# An antibody Fv against the PduT BMC domain

A protein surface that mixes exposed aliphatic side chains with acidic groups and open backbone poses a double problem: a binder has to cover the greasy parts while giving a partner to each polar group it takes out of water. The site on the BMC domain of PduT, a bacterial microcompartment shell protein from Citrobacter freundii, was such a surface, made of strands, a loop and neighbouring helices. All structures and binding effects described here were computed, and none was measured.

Target sequence: AIGILELTSIAKGMEAGDAMLKSANVNLLVSKTICPGKFLLMLGGDVGAVQQAIATGTSLAGDMLVDSLVLPNIHASVLPAIS

Starting Fv: VH: QVQLVQSGAEVKKPGASVKVSCKAFGYRFTKYVMHWVRQAPGQGLEWVGWIIIIVGLTKYAQKFQGRVTMTRDTSISTAYMELSRLRSDDTAVYYCARELNYLIPDDSEVWGQGTMVTVSS VL: DIQMTQSPSSVSASVGDRVTIACRASQDIKKYLNWYQQRPGKAPQLLIYAASNLQSGVPSRFSGSGSGTDFTLTINSLQPEDFATYYCQQDDTGSWTFGGGTKLEIK

Folding the sequences together gives this model.
Amino acid sequence: AIGILELTSIAKGMEAGDAMLKSANVNLLVSKTICPGKFLLMLGGDVGAVQQAIATGTSLAGDMLVDSLVLPNIHASVLPAIS
Amino acid sequence: QVQLVQSGAEVKKPGASVKVSCKAFGYRFTKYVMHWVRQAPGQGLEWVGWIIIIVGLTKYAQKFQGRVTMTRDTSISTAYMELSRLRSDDTAVYYCARELNYLIPDDSEVWGQGTMVTVSS
Amino acid sequence: DIQMTQSPSSVSASVGDRVTIACRASQDIKKYLNWYQQRPGKAPQLLIYAASNLQSGVPSRFSGSGSGTDFTLTINSLQPEDFATYYCQQDDTGSWTFGGGTKLEIK
Repeated sequence: AIGILELTSIAKGMEAGDAMLKSANVNLLVSKTICPGKFLLMLGGDVGAVQQAIATGTSLAGDMLVDSLVLPNIHASVLPAIS
Repeated sequence: QVQLVQSGAEVKKPGASVKVSCKAFGYRFTKYVMHWVRQAPGQGLEWVGWIIIIVGLTKYAQKFQGRVTMTRDTSISTAYMELSRLRSDDTAVYYCARELNYLIPDDSEVWGQGTMVTVSS
Repeated sequence: DIQMTQSPSSVSASVGDRVTIACRASQDIKKYLNWYQQRPGKAPQLLIYAASNLQSGVPSRFSGSGSGTDFTLTINSLQPEDFATYYCQQDDTGSWTFGGGTKLEIK
């Protein structure tokens, strides 16, 4: 499974990313800015772990959350190299 | 109502490129994976690849690596598939399909109407 | 690459019959197998996902079973609208592979 979190704060995004990694057995795949004032996190792991991590990150993001998403059918191992 | 509407039929010569569009209606475009599937006349279904709409990350079937590019424009809820260096055996109906997410209650898989691409000399 | 072998390639049946279509994967795909119906000139429509779950709006005469490498679609009490081509499809890791299809024809 893949989890994706988009926020309006770089600092909150980094805080959320750290908390998500500590709360569940997930791997961080992407942690980057995507346009002025927006931050993207993408995680991989088992569906339950990814769901838990996204719930943690969503709660921490609060009003800075733009969007959250869990894609259960895509395994991180099939992702092409991210450039 | 959830719907995918594709661009019209195309006739191309060998060596050209084609770009097919797929406009999404009635749902949050960025919440889904979009697949592209083709079907040559009288033949079965062949997967071309997918795009994760929110991040723009793609995966292509090995057969199409180096010839296909999938993109999207989230401001107009539209996905694109471009196939280059066309050959006669690329003649097919090309479909976009929004993948089912079983974590979403009462979710469904939705297909576009198809776009006929004819490659002839 | 995962290969999907579908059998038979065609079947002739009458309204009211029970029809069974088989699909075999080249490796263990767990329960990550879908079934599609395609009428001539139309896009495919998902019938069954994850081997045995009916898509919303699909009649209960359709059922799916199997896991691992061997899967079956069953149509009980065949109706006139069921004459179409049926495809199996694996999505174990998010990439799709389709079977060769089974054309269901009226006898």

Residues are numbered sequentially along each chain, without an antibody numbering scheme. Each candidate was compared with the reference, the best design up to that point, beginning with the starting Fv.

## The strand face and the adjoining loop

The first candidate, heavy-chain I52L+K59F+N101Y, greatly reduced predicted binding. In the reference, heavy-chain I52 lay against target L71 and I74, heavy-chain K59 grazed target V78, and heavy-chain N101 hydrogen-bonded to the backbone of target V70. The candidate could not be placed reliably, so its contacts were unknown. Losing the backbone bond may have contributed, but no edit was isolated.

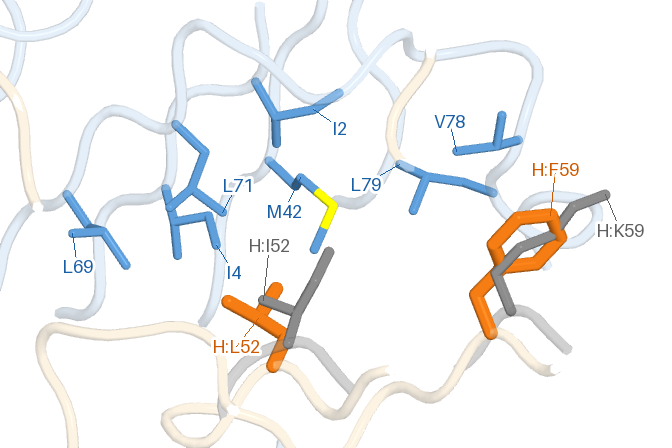
Heavy-chain I52L+K59F near target L71, V78 and L79, with old side chains in gray, new ones in orange and target residues in blue. Each close-up shows one of several predicted models, with close polar atoms joined by dashes; the text follows the consensus of the predictions, so the two can differ.

Heavy-chain R28N with light-chain S52D+G94S left predicted binding essentially unchanged, and the reference stayed. Heavy-chain N28 gave up the salt bridge to target D67. Light-chain G94 had made a backbone hydrogen bond with target N73, whereas serine bonded to the backbone of both target N73 and H75 and touched I74 and V78. Light-chain position 52 had no lasting contact. A loss and a gain may have cancelled.

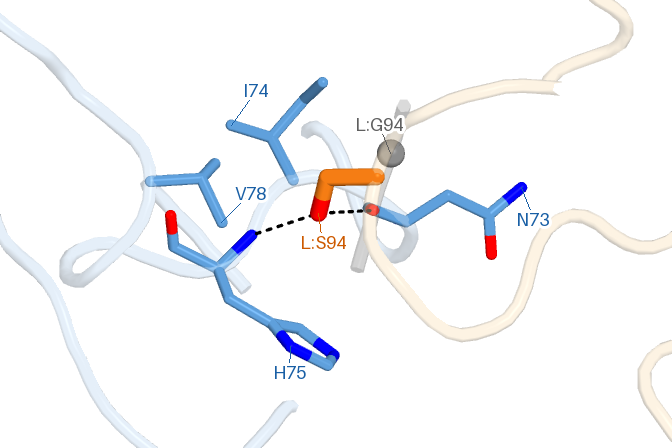
Light-chain G94S beside target N73, I74, H75 and V78.

For heavy-chain V55N+N101Q with light-chain T93V, the predicted effect was strongly negative. Heavy-chain V55 had covered target I4 and L40, and light-chain T93 had rested on target V78. No dependable model of the complex emerged. An amide on a hydrophobic patch, or a longer reach to the target V70 backbone, could each have been costly.

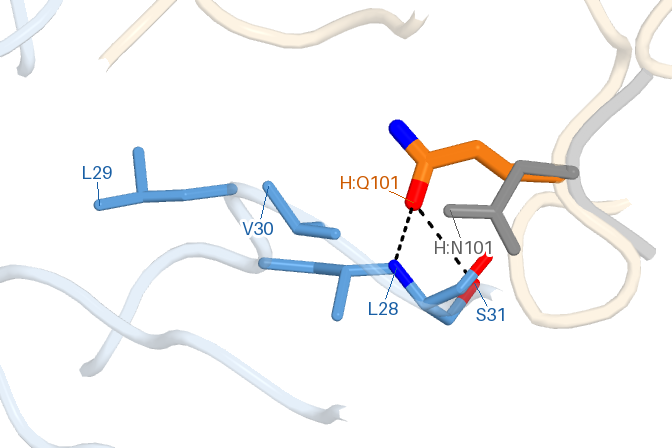
Heavy-chain N101Q, with the old binder laid onto the new pose, near target L28, L29, V30 and S31.

Heavy-chain R28K+I54N+N101T also reduced predicted binding sharply. The original residues had engaged target D67, I4, V70 and P72, and the new binding mode was uncertain. All three candidates that replaced heavy-chain N101 thus fared badly, suggesting that its short amide suited the target backbone, although other edits always accompanied the change.

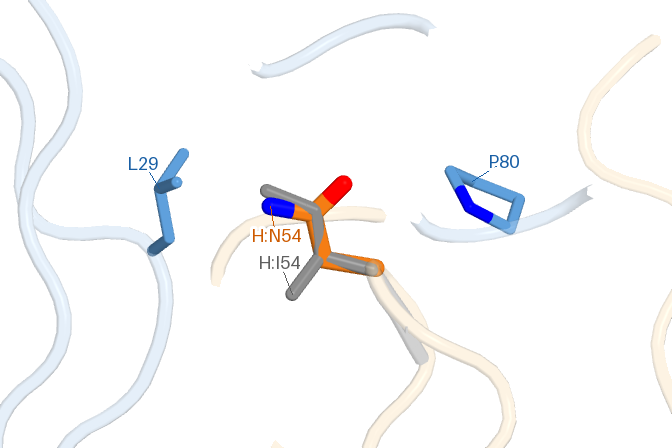
Heavy-chain I54N, with the old binder superimposed on the new pose, near target L29 and P80.

## Around CDR-H2 and the acidic patch

Heavy-chain L57I+D106N with light-chain G94S improved predicted binding and became the reference. Heavy-chain L57 had touched target L79 and P80; the beta-branched isoleucine met target M42 on the strand face instead. Light-chain S94 again bonded to the backbone of target N73 and H75, while heavy-chain position 106 made no steady contact. Contacts from heavy-chain W50 to target L79 and light-chain T93 to target V78 disappeared. Either the shifted packing or the serine's bonds might have helped, but the three edits were not separated.

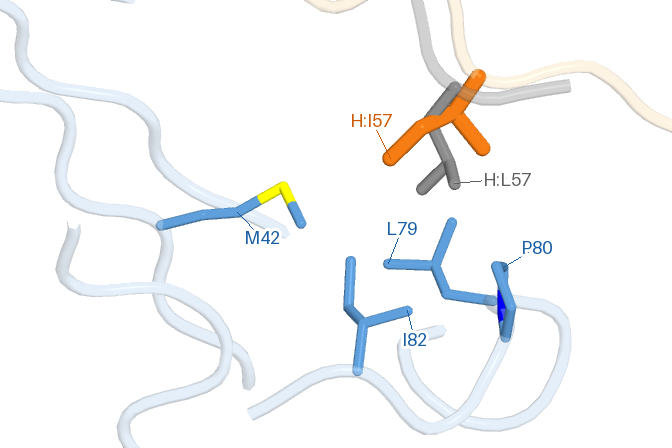
Heavy-chain L57I among target M42, L79, P80 and I82.

The single edit heavy-chain I54R had a positive predicted effect and was carried forward. Isoleucine had lain on target I4 and L69. Arginine kept contact with L69 and formed salt bridges to target E6 and D67. It probably suited this boundary because its aliphatic stem could cover hydrophobic surface while its charged tip reached both carboxylates.

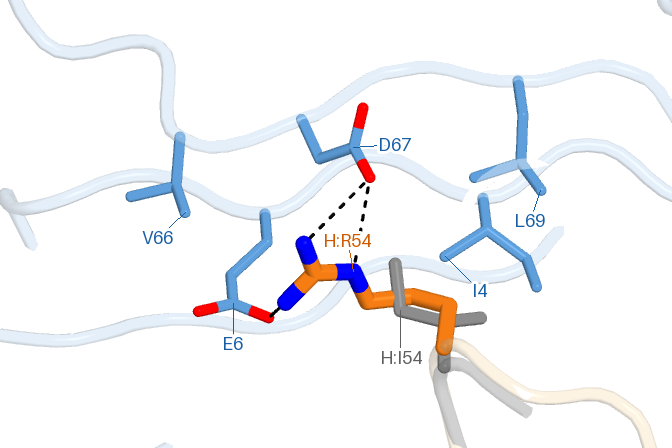
Heavy-chain I54R with target I4, E6, D67 and L69.

With heavy-chain K31V+K59Y+Y102L, predicted binding was much reduced. Heavy-chain K31 had supplied a salt bridge to target D67 and a hydrogen bond to the target S68 backbone; valine offered only packing against target L69. Heavy-chain L102 lost the tyrosine's contact with target P72, while heavy-chain Y59 touched target V78 as lysine had. The losses at positions 31 and 102 seemed the likelier causes.

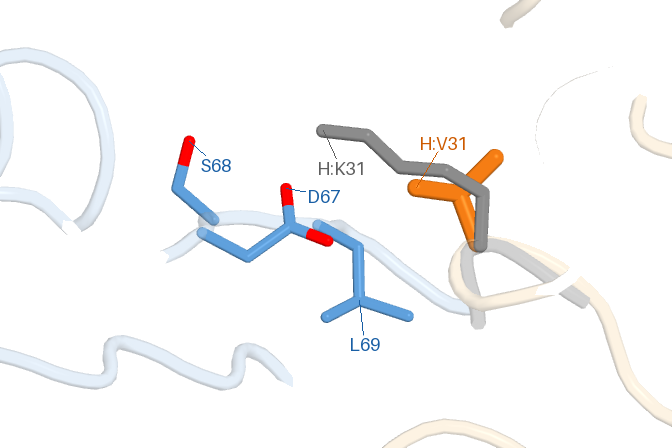
Heavy-chain K31V next to target D67, S68 and L69.

Heavy-chain I52F+K59F+Y102M had a large negative predicted effect. The replaced residues had contacted target L71, V78 and P72, respectively, and the candidate found no trustworthy placement. A phenyl ring may have crowded heavy-chain position 52, or methionine may have been a poor substitute for an aromatic ring against proline.

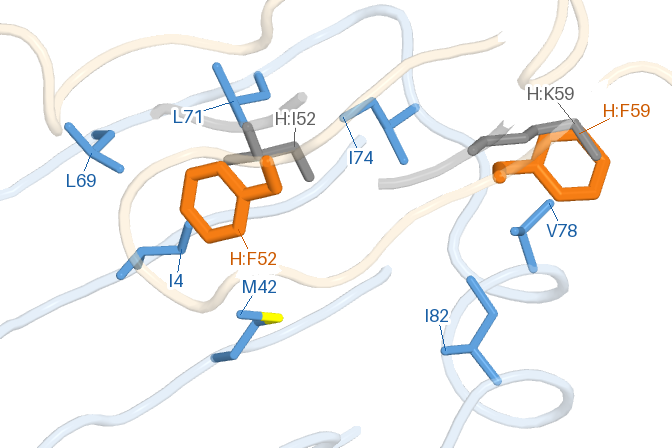
Heavy-chain I52F+K59F near target M42, L71, I74 and V78.

## CDR-L3 and the target loop

Heavy-chain I104Y with light-chain T93N+S95T slightly improved predicted binding, giving a new reference. Heavy-chain Y104 brushed target L69 and V70, where isoleucine had made no steady contact. Light-chain position 93 still only skimmed target V78, and light-chain position 95 stayed out of contact. These marginal contacts did not clearly explain the gain.

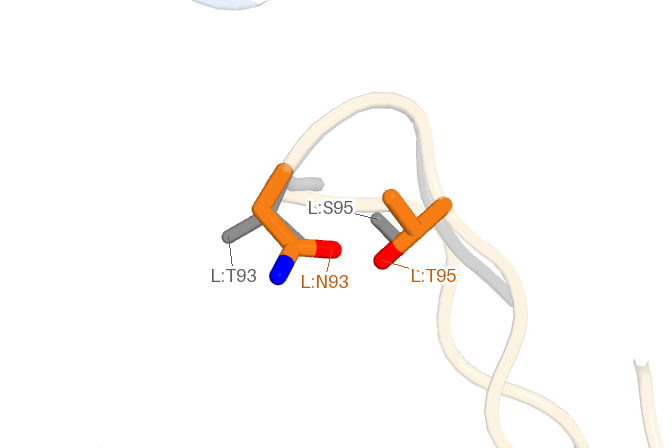
Light-chain T93N+S95T, with no target residue close enough to be drawn.

Combining heavy-chain N106D with light-chain D92Y+S94N reduced predicted binding severely. Light-chain N94 kept the backbone bond to target H75 but lost the one to N73, and heavy-chain E99 also lost its bond to target N73. The other edited positions had no steady target contact, so disruption around N73 was a plausible cause, though indirect effects remained possible.

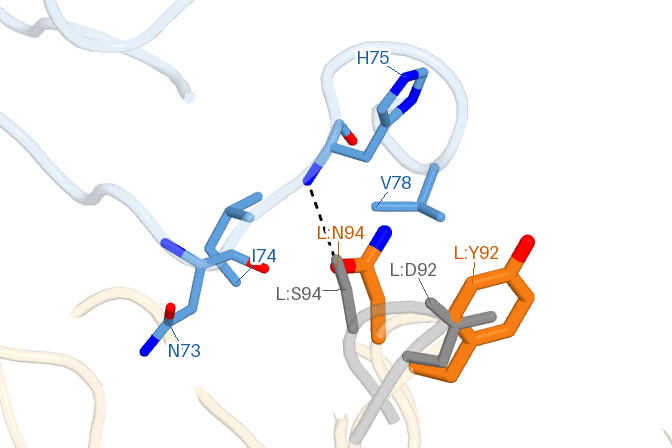
Light-chain D92Y+S94N with target N73, I74, H75 and V78.

Light-chain S94Y alone had a negative predicted effect. The ring lay against target N73, I74 and V78, but both of the serine's hydrogen bonds vanished. Heavy-chain V33 and W50 lost target I74, and heavy-chain E99 lost its bond to target N73. A bulky residue here apparently unsettled the surrounding contacts.

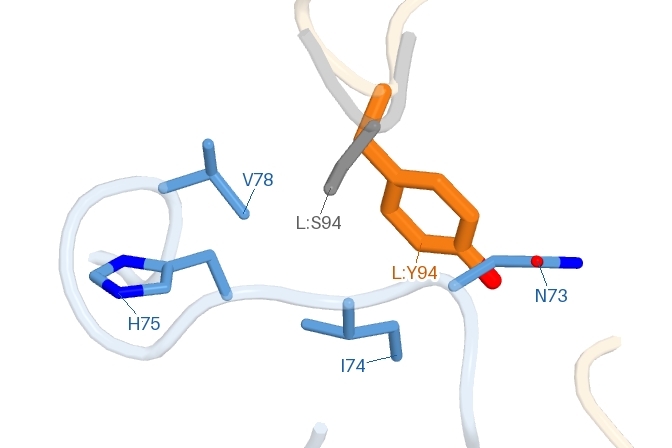
Light-chain S94Y against target N73, I74, H75 and V78.

After heavy-chain N106D+S108V with light-chain S94G, predicted binding was about unchanged, and the edits were not kept. Glycine lost the serine's bonds and only grazed target N73 and V78, and neither heavy-chain position held a target contact. Unless the other edits compensated, small size at light-chain position 94 mattered more than the hydroxyl.

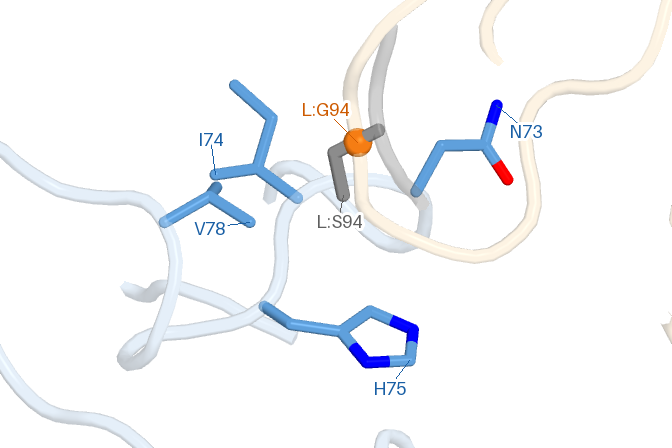
Light-chain S94G beside target N73, I74, H75 and V78.

## CDR-H3 and CDR-H1

Heavy-chain E99L+L103D+Y104F greatly reduced predicted binding. Heavy-chain L103 had nestled among target V47, Q51, V70 and P72; aspartate bonded to Q51 and kept P72 but abandoned both valines. Heavy-chain L99 touched target N73 without the glutamate's hydrogen bond, and heavy-chain F104 remained peripheral. A charge in a largely hydrophobic niche was probably expensive, although the lost bond could also have contributed.

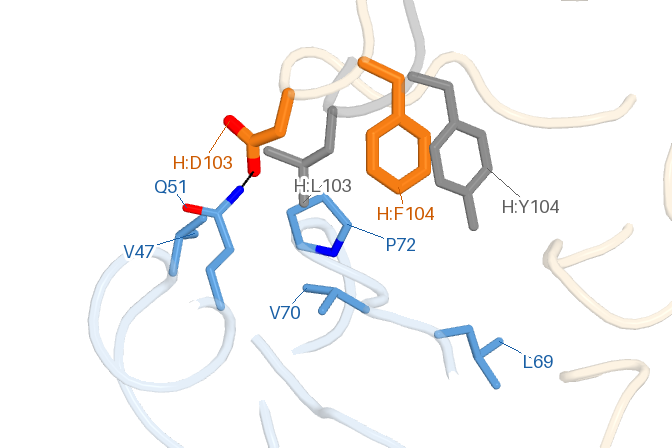
Heavy-chain L103D+Y104F with target V47, Q51, L69, V70 and P72.

Heavy-chain Y32H was roughly neutral for predicted binding and was not adopted. Tyrosine had just reached target L69, and histidine made no steady contact. The bond from heavy-chain E99 to target N73 disappeared while the backbone of light-chain D91 gained one, hinting that N73 could accept different partners.

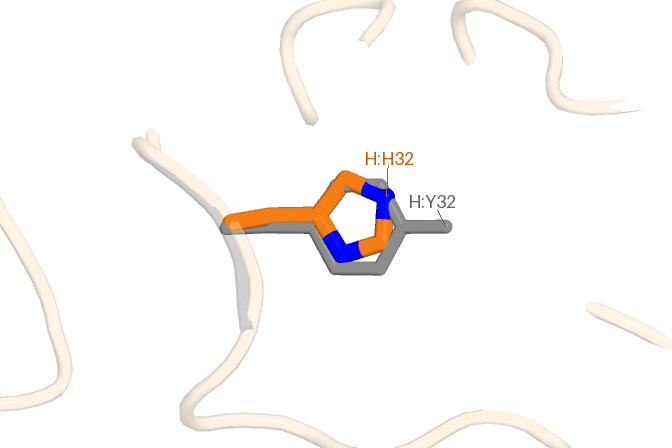
Heavy-chain Y32H, with no target residue near enough to be drawn.

## What the target wants from a binder

The best design carried heavy-chain I54R+L57I+I104Y+D106N and light-chain T93N+G94S+S95T. Its predicted binding was greatly improved over the start, and its interface was modelled with confidence.

Final Fv: VH: QVQLVQSGAEVKKPGASVKVSCKAFGYRFTKYVMHWVRQAPGQGLEWVGWIIIRVGITKYAQKFQGRVTMTRDTSISTAYMELSRLRSDDTAVYYCARELNYLYPNDSEVWGQGTMVTVSS VL: DIQMTQSPSSVSASVGDRVTIACRASQDIKKYLNWYQQRPGKAPQLLIYAASNLQSGVPSRFSGSGSGTDFTLTINSLQPEDFATYYCQQDDNSTWTFGGGTKLEIK

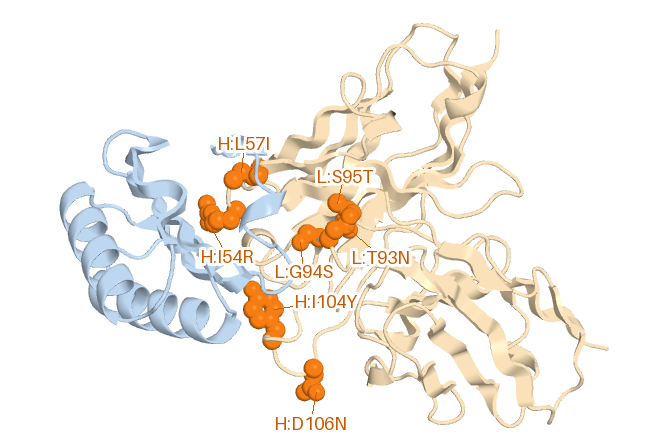
The whole final complex, with the target in pale blue, the binder in pale orange and side chains that differ from the start as orange spheres.

The predictions favored positive charge facing target E6 and D67. The clearest case was arginine at heavy-chain position 54, supported by heavy-chain K31, while heavy-chain R28 appeared more dispensable. They also favored hydrophobic cover: heavy-chain V33, W50 and I52 over target L71 and I74, heavy-chain V55 and I57 over target I4, L40, M42 and I82, and heavy-chain Y102 and L103 around target P72. Target backbone was best met by compact residues, namely asparagine at heavy-chain position 101 and serine or glycine at light-chain position 94.

The predictions disfavored bulk at light-chain position 94. On the weaker evidence of combined edits, they also argued against replacing heavy-chain K31, I52, N101 or Y102, and against polar or charged side chains at heavy-chain positions 55 and 103.